A glutamate set among hydrophobic side chains was the most distinctive residue of this site on a plasmid stabilization protein from Cyanobacteriota. The binder was a nanobody, and both chains are numbered sequentially, without an antibody numbering scheme. All structures and binding outcomes here were computed, not measured.

Target: MNTQYLPSFIKDLKALKSTPVFEPIQALVFAEIPNITKFEDIANLKKLKGYENAYRIRLGDYRIGVVFDG

Starting nanobody: QVQLVESGGGLVQAGGSLRLSCAASRRSFVYYNPAWFRQAPGKEREFVAKINDDGSSTTYGDSVKGRFTISRDNAEYLVYLQMDSLKPEDTAVYYCAAGDVLSRRNFARNYNYWGQGTQVTVSS

Predicted complex (target, then binder):
Amino acid sequence: MNTQYLPSFIKDLKALKSTPVFEPIQALVFAEIPNITKFEDIANLKKLKGYENAYRIRLGDYRIGVVFDG
Amino acid sequence: QVQLVESGGGLVQAGGSLRLSCAASRRSFVYYNPAWFRQAPGKEREFVAKINDDGSSTTYGDSVKGRFTISRDNAEYLVYLQMDSLKPEDTAVYYCAAGDVLSRRNFARNYNYWGQGTQVTVSS
């Protein structure tokens, strides 16, 4: 699966470097998601109401916004 | 890097019980969906159980449903496997695994961090 990352997301991730959630977020967005063949296999995924192709992934207290265009 | 150490294995009579523990080295562990796998001699690793990050969801392999219980203590970075009604077929090395954030299918390749394993032997 091809992935692209907003500059604002990269900035937010860098701000988390000293936190316990940083390593899991890195693993999720740079390793696990790119290796998925089916978008629906992403656990903790919820569609955001009122937006086409917008979703969020839950990771503890954090939410990661995702746009999926096929 | 998360390091995992299993303990609690040993020799037990059929019908008996054991409790396995898995201790994690890092606080990032609380964000993962850890699992137990087991491997008997000459077999591929078999999924045993997994638990999500806050403990609200558990999944078990068909061969252990109703006999094994997975739980976790995030304050202490621990995961447990309570094994009851043990059978000789449960004899294996049991592995703790972590690093699966997506909580997808129960394949060993989805996990990045593994313990060294603890031997469980069930005698008849």

That glutamate, Glu32, lay on a target helix with Glu23, Pro24 and Leu28. In the starting model, the binder's CDR3 loop covered it with Val101 and Leu102, CDR1 lay over target Pro20 and Pro24, and Asp53 in CDR2 paired with target Arg58. Each step modified the working design, the best one so far.

## Step 1: position 103

Basically, p.Ser103Phe pushed predicted binding downward. The CDR3 serine had only grazed target Ala43, and with phenylalanine no reliable complex emerged. A rigid ring may have been hard to accommodate in this loop.

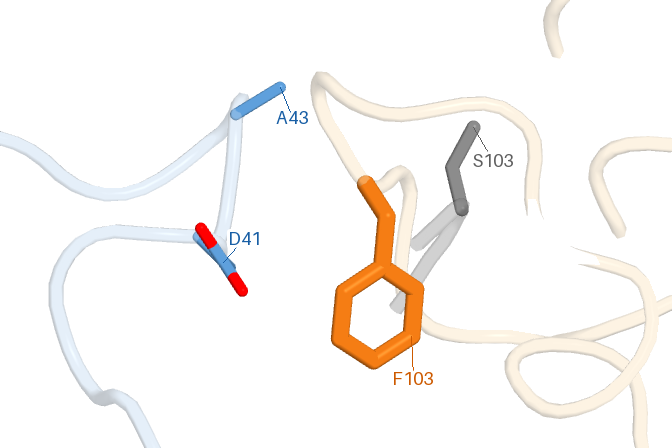
Replacement p.Ser103Phe near target Asp41 and Ala43, with the old side chain gray, the new one orange and target residues blue. Only one of the repeated predictions is pictured each time, with dashes for its possible hydrogen bonds; only those that persist from model to model count as bonds in the text.

## Step 2: positions 53 and 102

Computationally, the binder carrying p.Asp53Pro + p.Leu102Thr compared unfavorably with the working design. Asp53 had formed the salt bridge to target Arg58, and Leu102 had rested against target Leu28, Glu32 and Ile36. Charge and hydrophobic bulk were removed together, so the uncertain placement that followed could not be assigned to either.

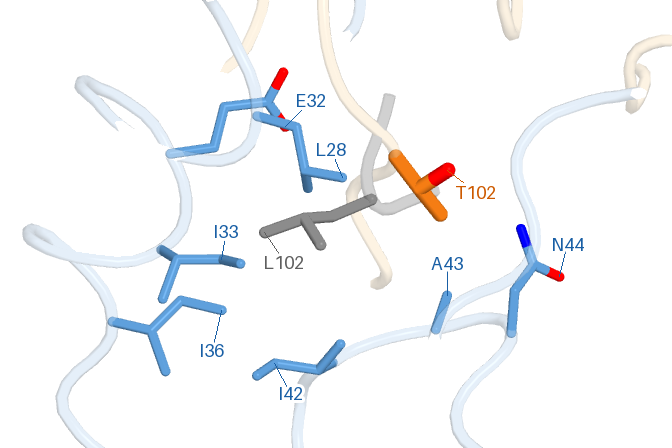
Replacement p.Leu102Thr, overlaid on the earlier pose, near target Leu28, Glu32 and Ile36.

## Step 3: position 32

For p.Tyr32Val, the predicted verdict was an impaired binder. The CDR1 tyrosine had leaned on target Pro24, and the variant had no dependable pose. Aromatic rings pair well with proline, and valine probably offered too little surface.

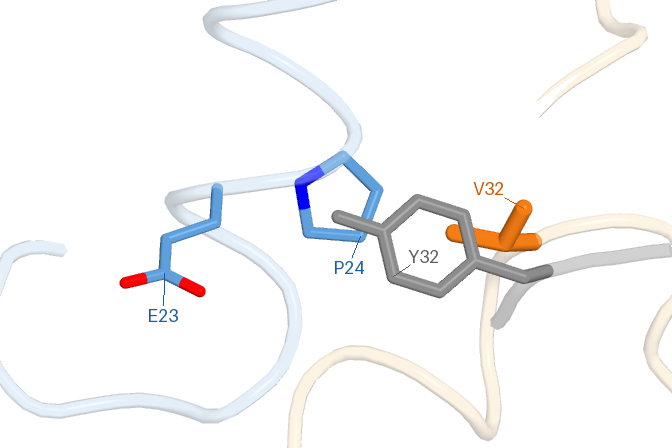
Replacement p.Tyr32Val near target Glu23 and Pro24.

## Step 4: position 102

Modelled binding after p.Leu102Ile was on par with that of the working design. Isoleucine preserved leucine's packing and backbone hydrogen bonds and also reached target Ile33 and Ile42. The extra contacts brought no clear advantage, and leucine stayed.

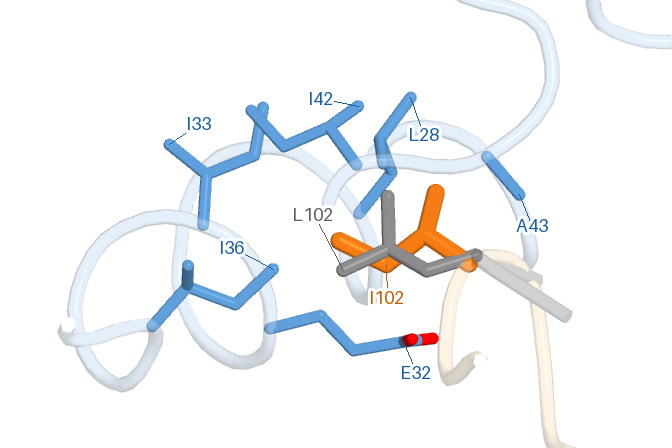
Replacement p.Leu102Ile among target Leu28, Ile33, Ile36 and Ile42.

## Step 5: position 27

Against the working design, p.Arg27Tyr lost on predicted affinity. The CDR1 arginine had lain against target Pro20, and the variant could not be placed with confidence. That lone contact did not explain the loss.

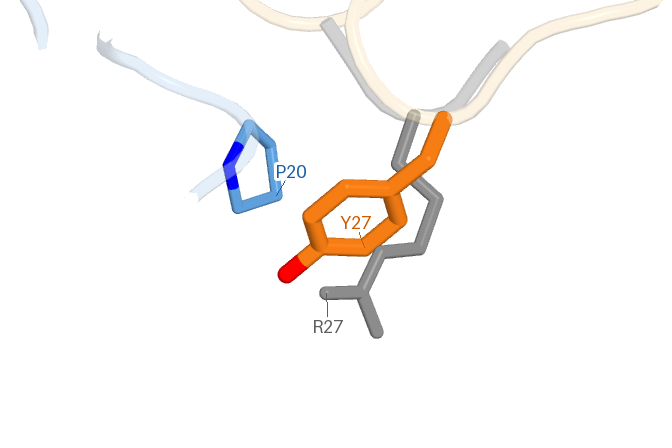
Replacement p.Arg27Tyr, overlaid on the earlier pose, beside target Pro20.

## Step 6: positions 31 and 104

Modelling p.Tyr31Val + p.Arg104Tyr suggested poorer binding, with no convincing arrangement of the complex. Tyr31 in CDR1 had spanned target Pro20, Val21, Pro24, Leu59 and Gly60, whereas Arg104 in CDR3 had only brushed target Asp41. Shrinking the tyrosine was the likelier cause, though this pair could not establish it.

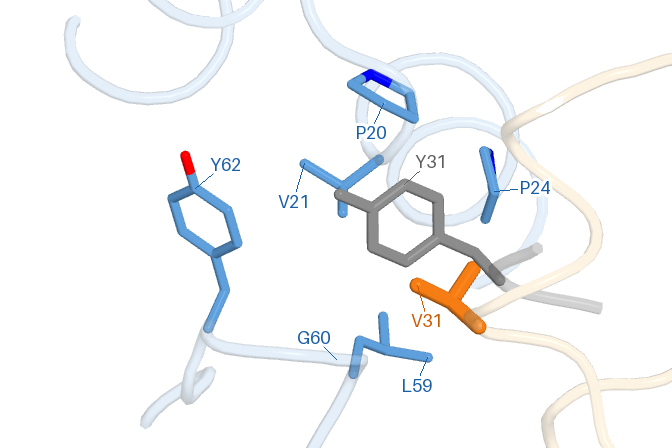
Replacement p.Tyr31Val near target Pro20, Val21, Pro24 and Leu59.

## Step 7: positions 100 and 101

In essence, p.Asp100Thr + p.Val101Leu moved predicted binding upward. Asp100 had held a negative charge close to target Glu32. Neutral threonine instead hydrogen-bonded to that glutamate and took over Val101's contacts with target Pro24 and Leu59. Leu101 kept target Leu28 and reached Ile33, Ile36 and Ile42, while binder residues 102 and 104 gained hydrogen bonds along the target's Glu40 to Asn44 stretch.

CDR3 appeared to have slid by about one residue. Relief of repulsion and fuller hydrophobic packing were both plausible causes, and both replacements entered the working design.

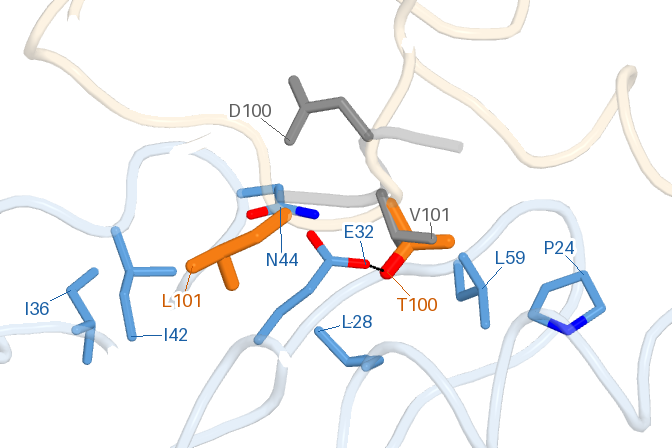
Replacements p.Asp100Thr + p.Val101Leu near target Pro24, Leu28, Glu32, Ile36 and Ile42.

## Step 8: positions 28 and 32

In the calculation, p.Ser28Tyr + p.Tyr32Met bound less well than the working design. Binder Tyr32 had by now been hydrogen-bonding to target Glu23 as well as touching Pro24; methionine held neither. The new Tyr28 engaged both, but apparently did not compensate, and binder Arg27 and Tyr113 also lost their contacts.

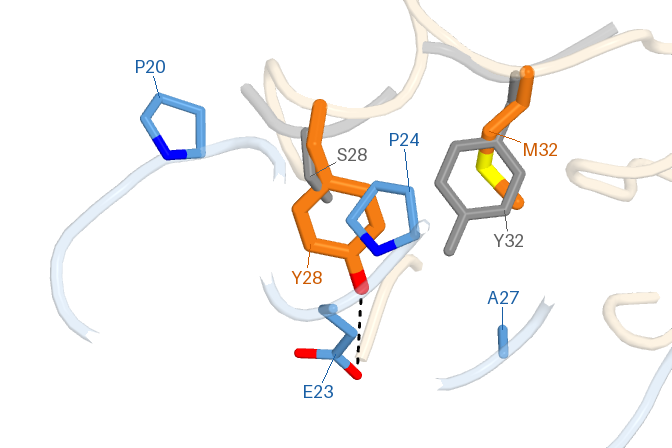
Replacements p.Ser28Tyr + p.Tyr32Met near target Glu23 and Pro24.

## Step 9: position 112

The computed verdict on p.Asn112Ala was an equivalent binder. Alanine touched target Glu32 as the CDR3 asparagine had, suggesting that the amide contributed little. The replacement was not carried forward.

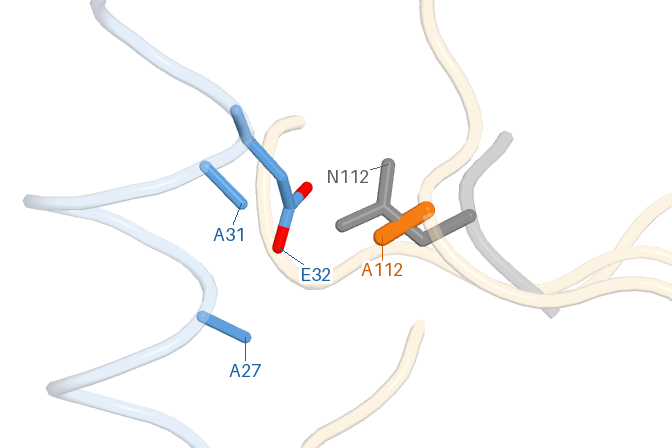
Replacement p.Asn112Ala near target Ala27, Ala31 and Glu32.

## Step 10: positions 31 and 53

Predicted binding after p.Tyr31Phe + p.Asp53Ser was worse than that of the working design. Phenylalanine retained the tyrosine's packing, but serine gave up the salt bridge to target Arg58 and a hydrogen bond to the Gly60 backbone. This pointed toward the aspartate, without excluding a role for the tyrosine hydroxyl.

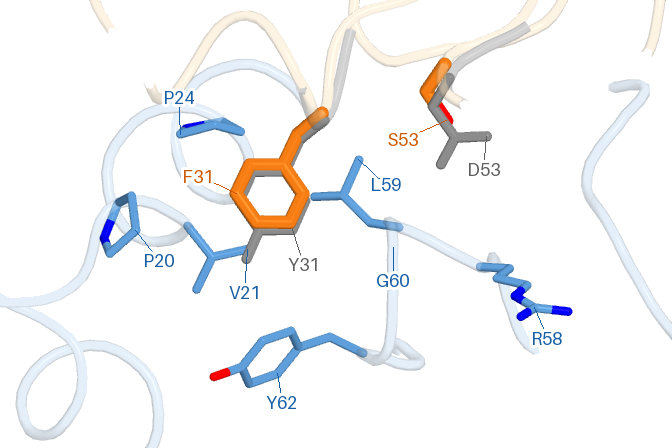
Replacements p.Tyr31Phe + p.Asp53Ser near target Pro24, Arg58, Leu59 and Gly60.

## Step 11: positions 27 and 31

Set against the working design, p.Arg27Tyr + p.Tyr31His lost on computed affinity. Tyr27 still met target Pro20, but the smaller, more polar histidine kept only Pro24 and Leu59 from Tyr31's patch. Either could have been responsible, since p.Arg27Tyr alone had already been unfavorable.

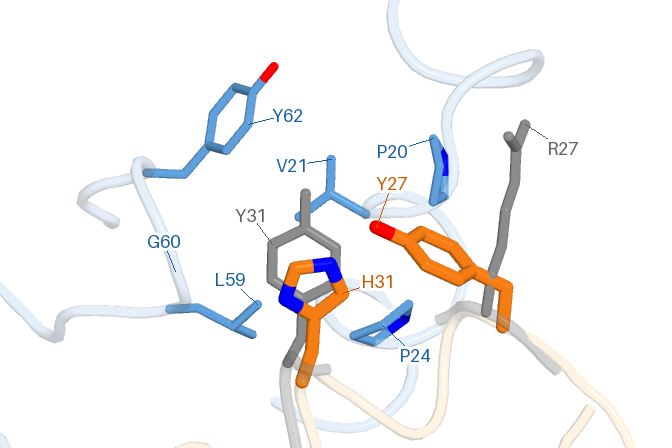
Replacements p.Arg27Tyr + p.Tyr31His near target Pro20, Pro24 and Leu59.

## Step 12: positions 28 and 32

Evaluating p.Ser28Val + p.Tyr32Trp suggested far poorer binding, and no trustworthy pose remained. Both original binder residues had touched target Pro24, with the tyrosine also bonding to Glu23. Tryptophan lacks that hydroxyl and may have crowded the helix, although valine's share was unknown.

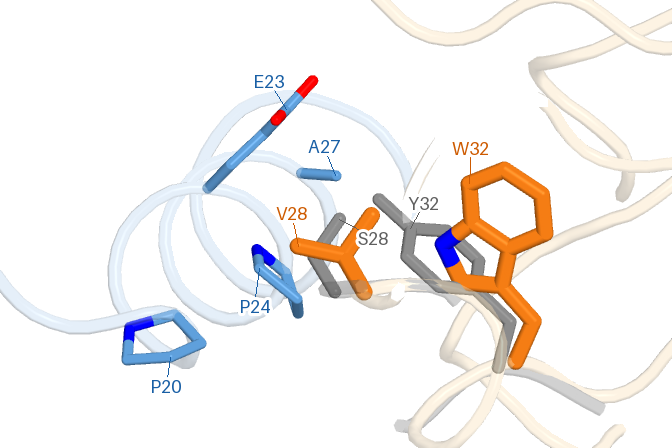
Replacements p.Ser28Val + p.Tyr32Trp near target Glu23 and Pro24.

## Step 13: positions 31 and 104

Overall, p.Tyr31Leu + p.Arg104Tyr pushed expected binding downward. Leucine reached only target Val21 and Pro24, a fraction of the ring's footprint. Tyr104 preserved the backbone pairing with target Asp41 but lacked arginine's hydrogen bond to the Glu40 backbone. Both losses may have mattered.

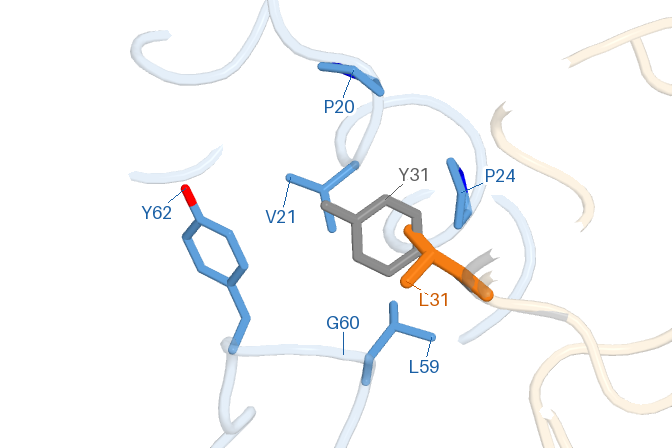
Replacement p.Tyr31Leu near target Val21, Pro24 and Leu59.

## Step 14: positions 100 and 109

Computationally, p.Thr100Tyr + p.Arg109Tyr compared very unfavorably with the working design and yielded no credible complex. Thr100 had nestled among target Pro24, Glu32 and Leu59, while Arg109 in CDR3 had scarcely reached target Thr37. A ring too large for the threonine's space was the more plausible, though unisolated, cause.

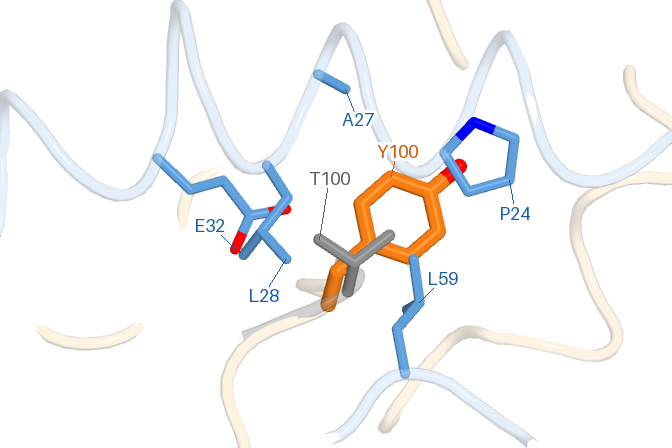
Replacement p.Thr100Tyr near target Pro24, Glu32 and Leu59.

## Step 15: positions 102 and 113

For p.Leu102Val + p.Tyr113Phe, the modelled verdict was an improved binder. Valine kept leucine's packing and backbone hydrogen bonds at target Ala43 and Asn44, so the longer side chain seemed dispensable. Phe113, at the end of CDR3, traded a hydrogen bond to target Glu23 for nonpolar contact with target Ala27. The contacts did not reveal which helped, and both joined the working design.

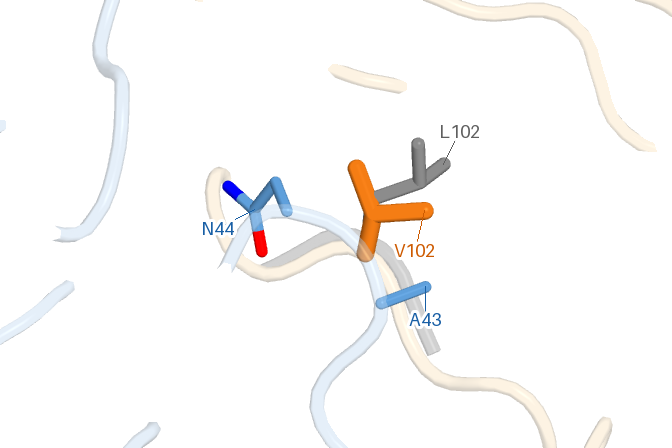
Replacement p.Leu102Val beside target Ala43 and Asn44.

## Step 16: positions 102 and 105

Expected binding after p.Val102Thr + p.Arg105Asn matched that of the working design. Threonine exchanged valine's packing for additional hydrogen bonds to target Asn44. Asn105 in CDR3 replaced a salt bridge to target Asp41 with a hydrogen bond, while removing a positive charge near target Lys38. Gains and losses may have cancelled, and neither replacement was kept.

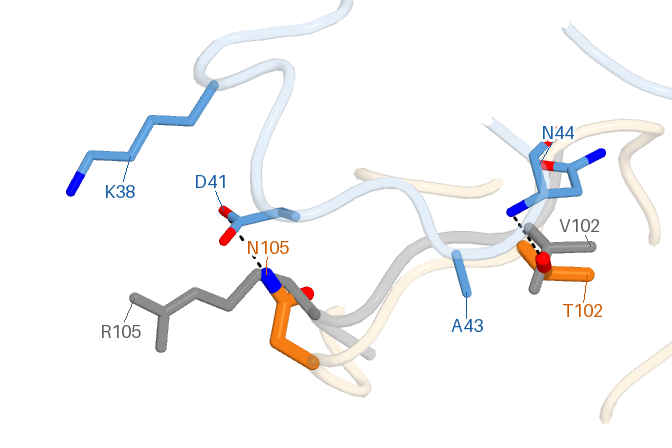
Replacements p.Val102Thr + p.Arg105Asn near target Lys38, Asp41 and Asn44.

## Step 17: position 31

Against the working design, p.Tyr31Val lost heavily on predicted affinity. Valine held target Pro24 and Leu59 but let go of Pro20, Val21 and Gly60, and binder Tyr32 lost its bond to target Glu23. Made alone, this replacement showed the value of Tyr31, whose broad ring probably also steadied its neighbor.

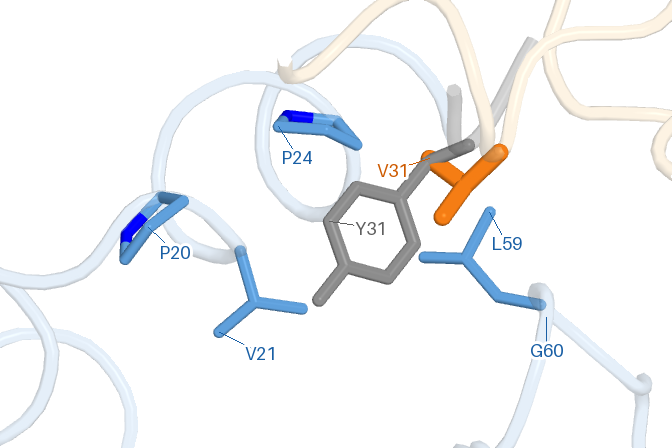
Replacement p.Tyr31Val near target Pro20, Val21, Pro24, Leu59 and Gly60.

## Step 18: position 103

Modelling p.Ser103Met suggested better binding, and it was adopted. Where serine had hardly met target Asp41 and Ala43, methionine settled against Asp41 and Ile42. Binder Leu101 also reached target Ile57, though a few other CDR3 contacts lapsed. A flexible hydrophobic chain may have fitted where phenylalanine had not, but that ring had been tried before the loop shifted.

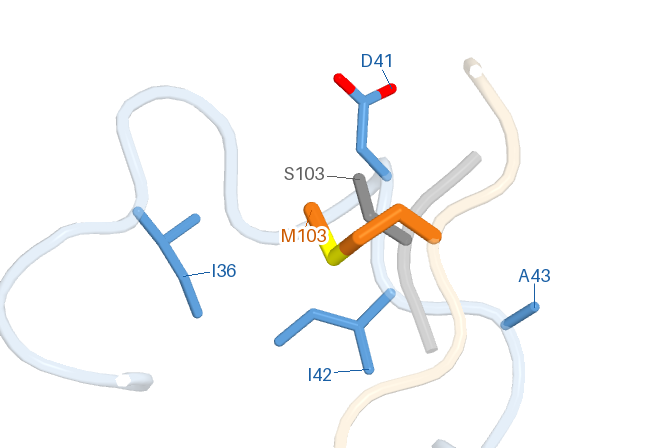
Replacement p.Ser103Met near target Asp41, Ile42 and Ala43.

## What the target favored

The best design carried p.Asp100Thr + p.Val101Leu + p.Leu102Val + p.Ser103Met + p.Tyr113Phe. It was predicted to bind far better than the starting nanobody, with a confidently modelled interface.

Final nanobody: QVQLVESGGGLVQAGGSLRLSCAASRRSFVYYNPAWFRQAPGKEREFVAKINDDGSSTTYGDSVKGRFTISRDNAEYLVYLQMDSLKPEDTAVYYCAAGTLVMRRNFARNYNFWGQGTQVTVSS

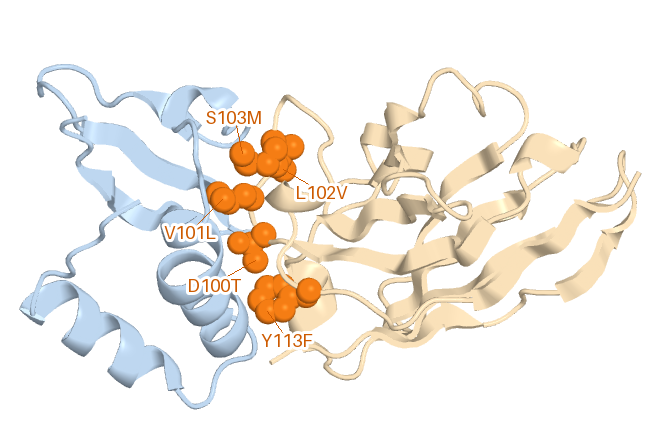
The whole final complex, with the target pale blue, the binder pale orange and side chains differing from the start as orange spheres.

In CDR3, the predictions favored a small, neutral hydrogen-bonding residue at 100 facing target Glu32, with leucine at 101 against target Leu28, Ile36 and Ile42. Position 102 seemed to work mainly through its backbone, allowing valine or possibly threonine. Methionine suited 103, and phenylalanine was accommodated at 113 beside target Ala27.

Elsewhere, they favored keeping binder Tyr31 across the target's Pro20 to Pro24 region and Leu59, Tyr32 against target Glu23 and Pro24, Arg27 by target Pro20, and probably Asp53 opposite target Arg58. The choices to avoid were smaller side chains at 31 or 32, tyrosine at 27 and, less certainly, phenylalanine at 103 or an acidic or bulky residue at 100.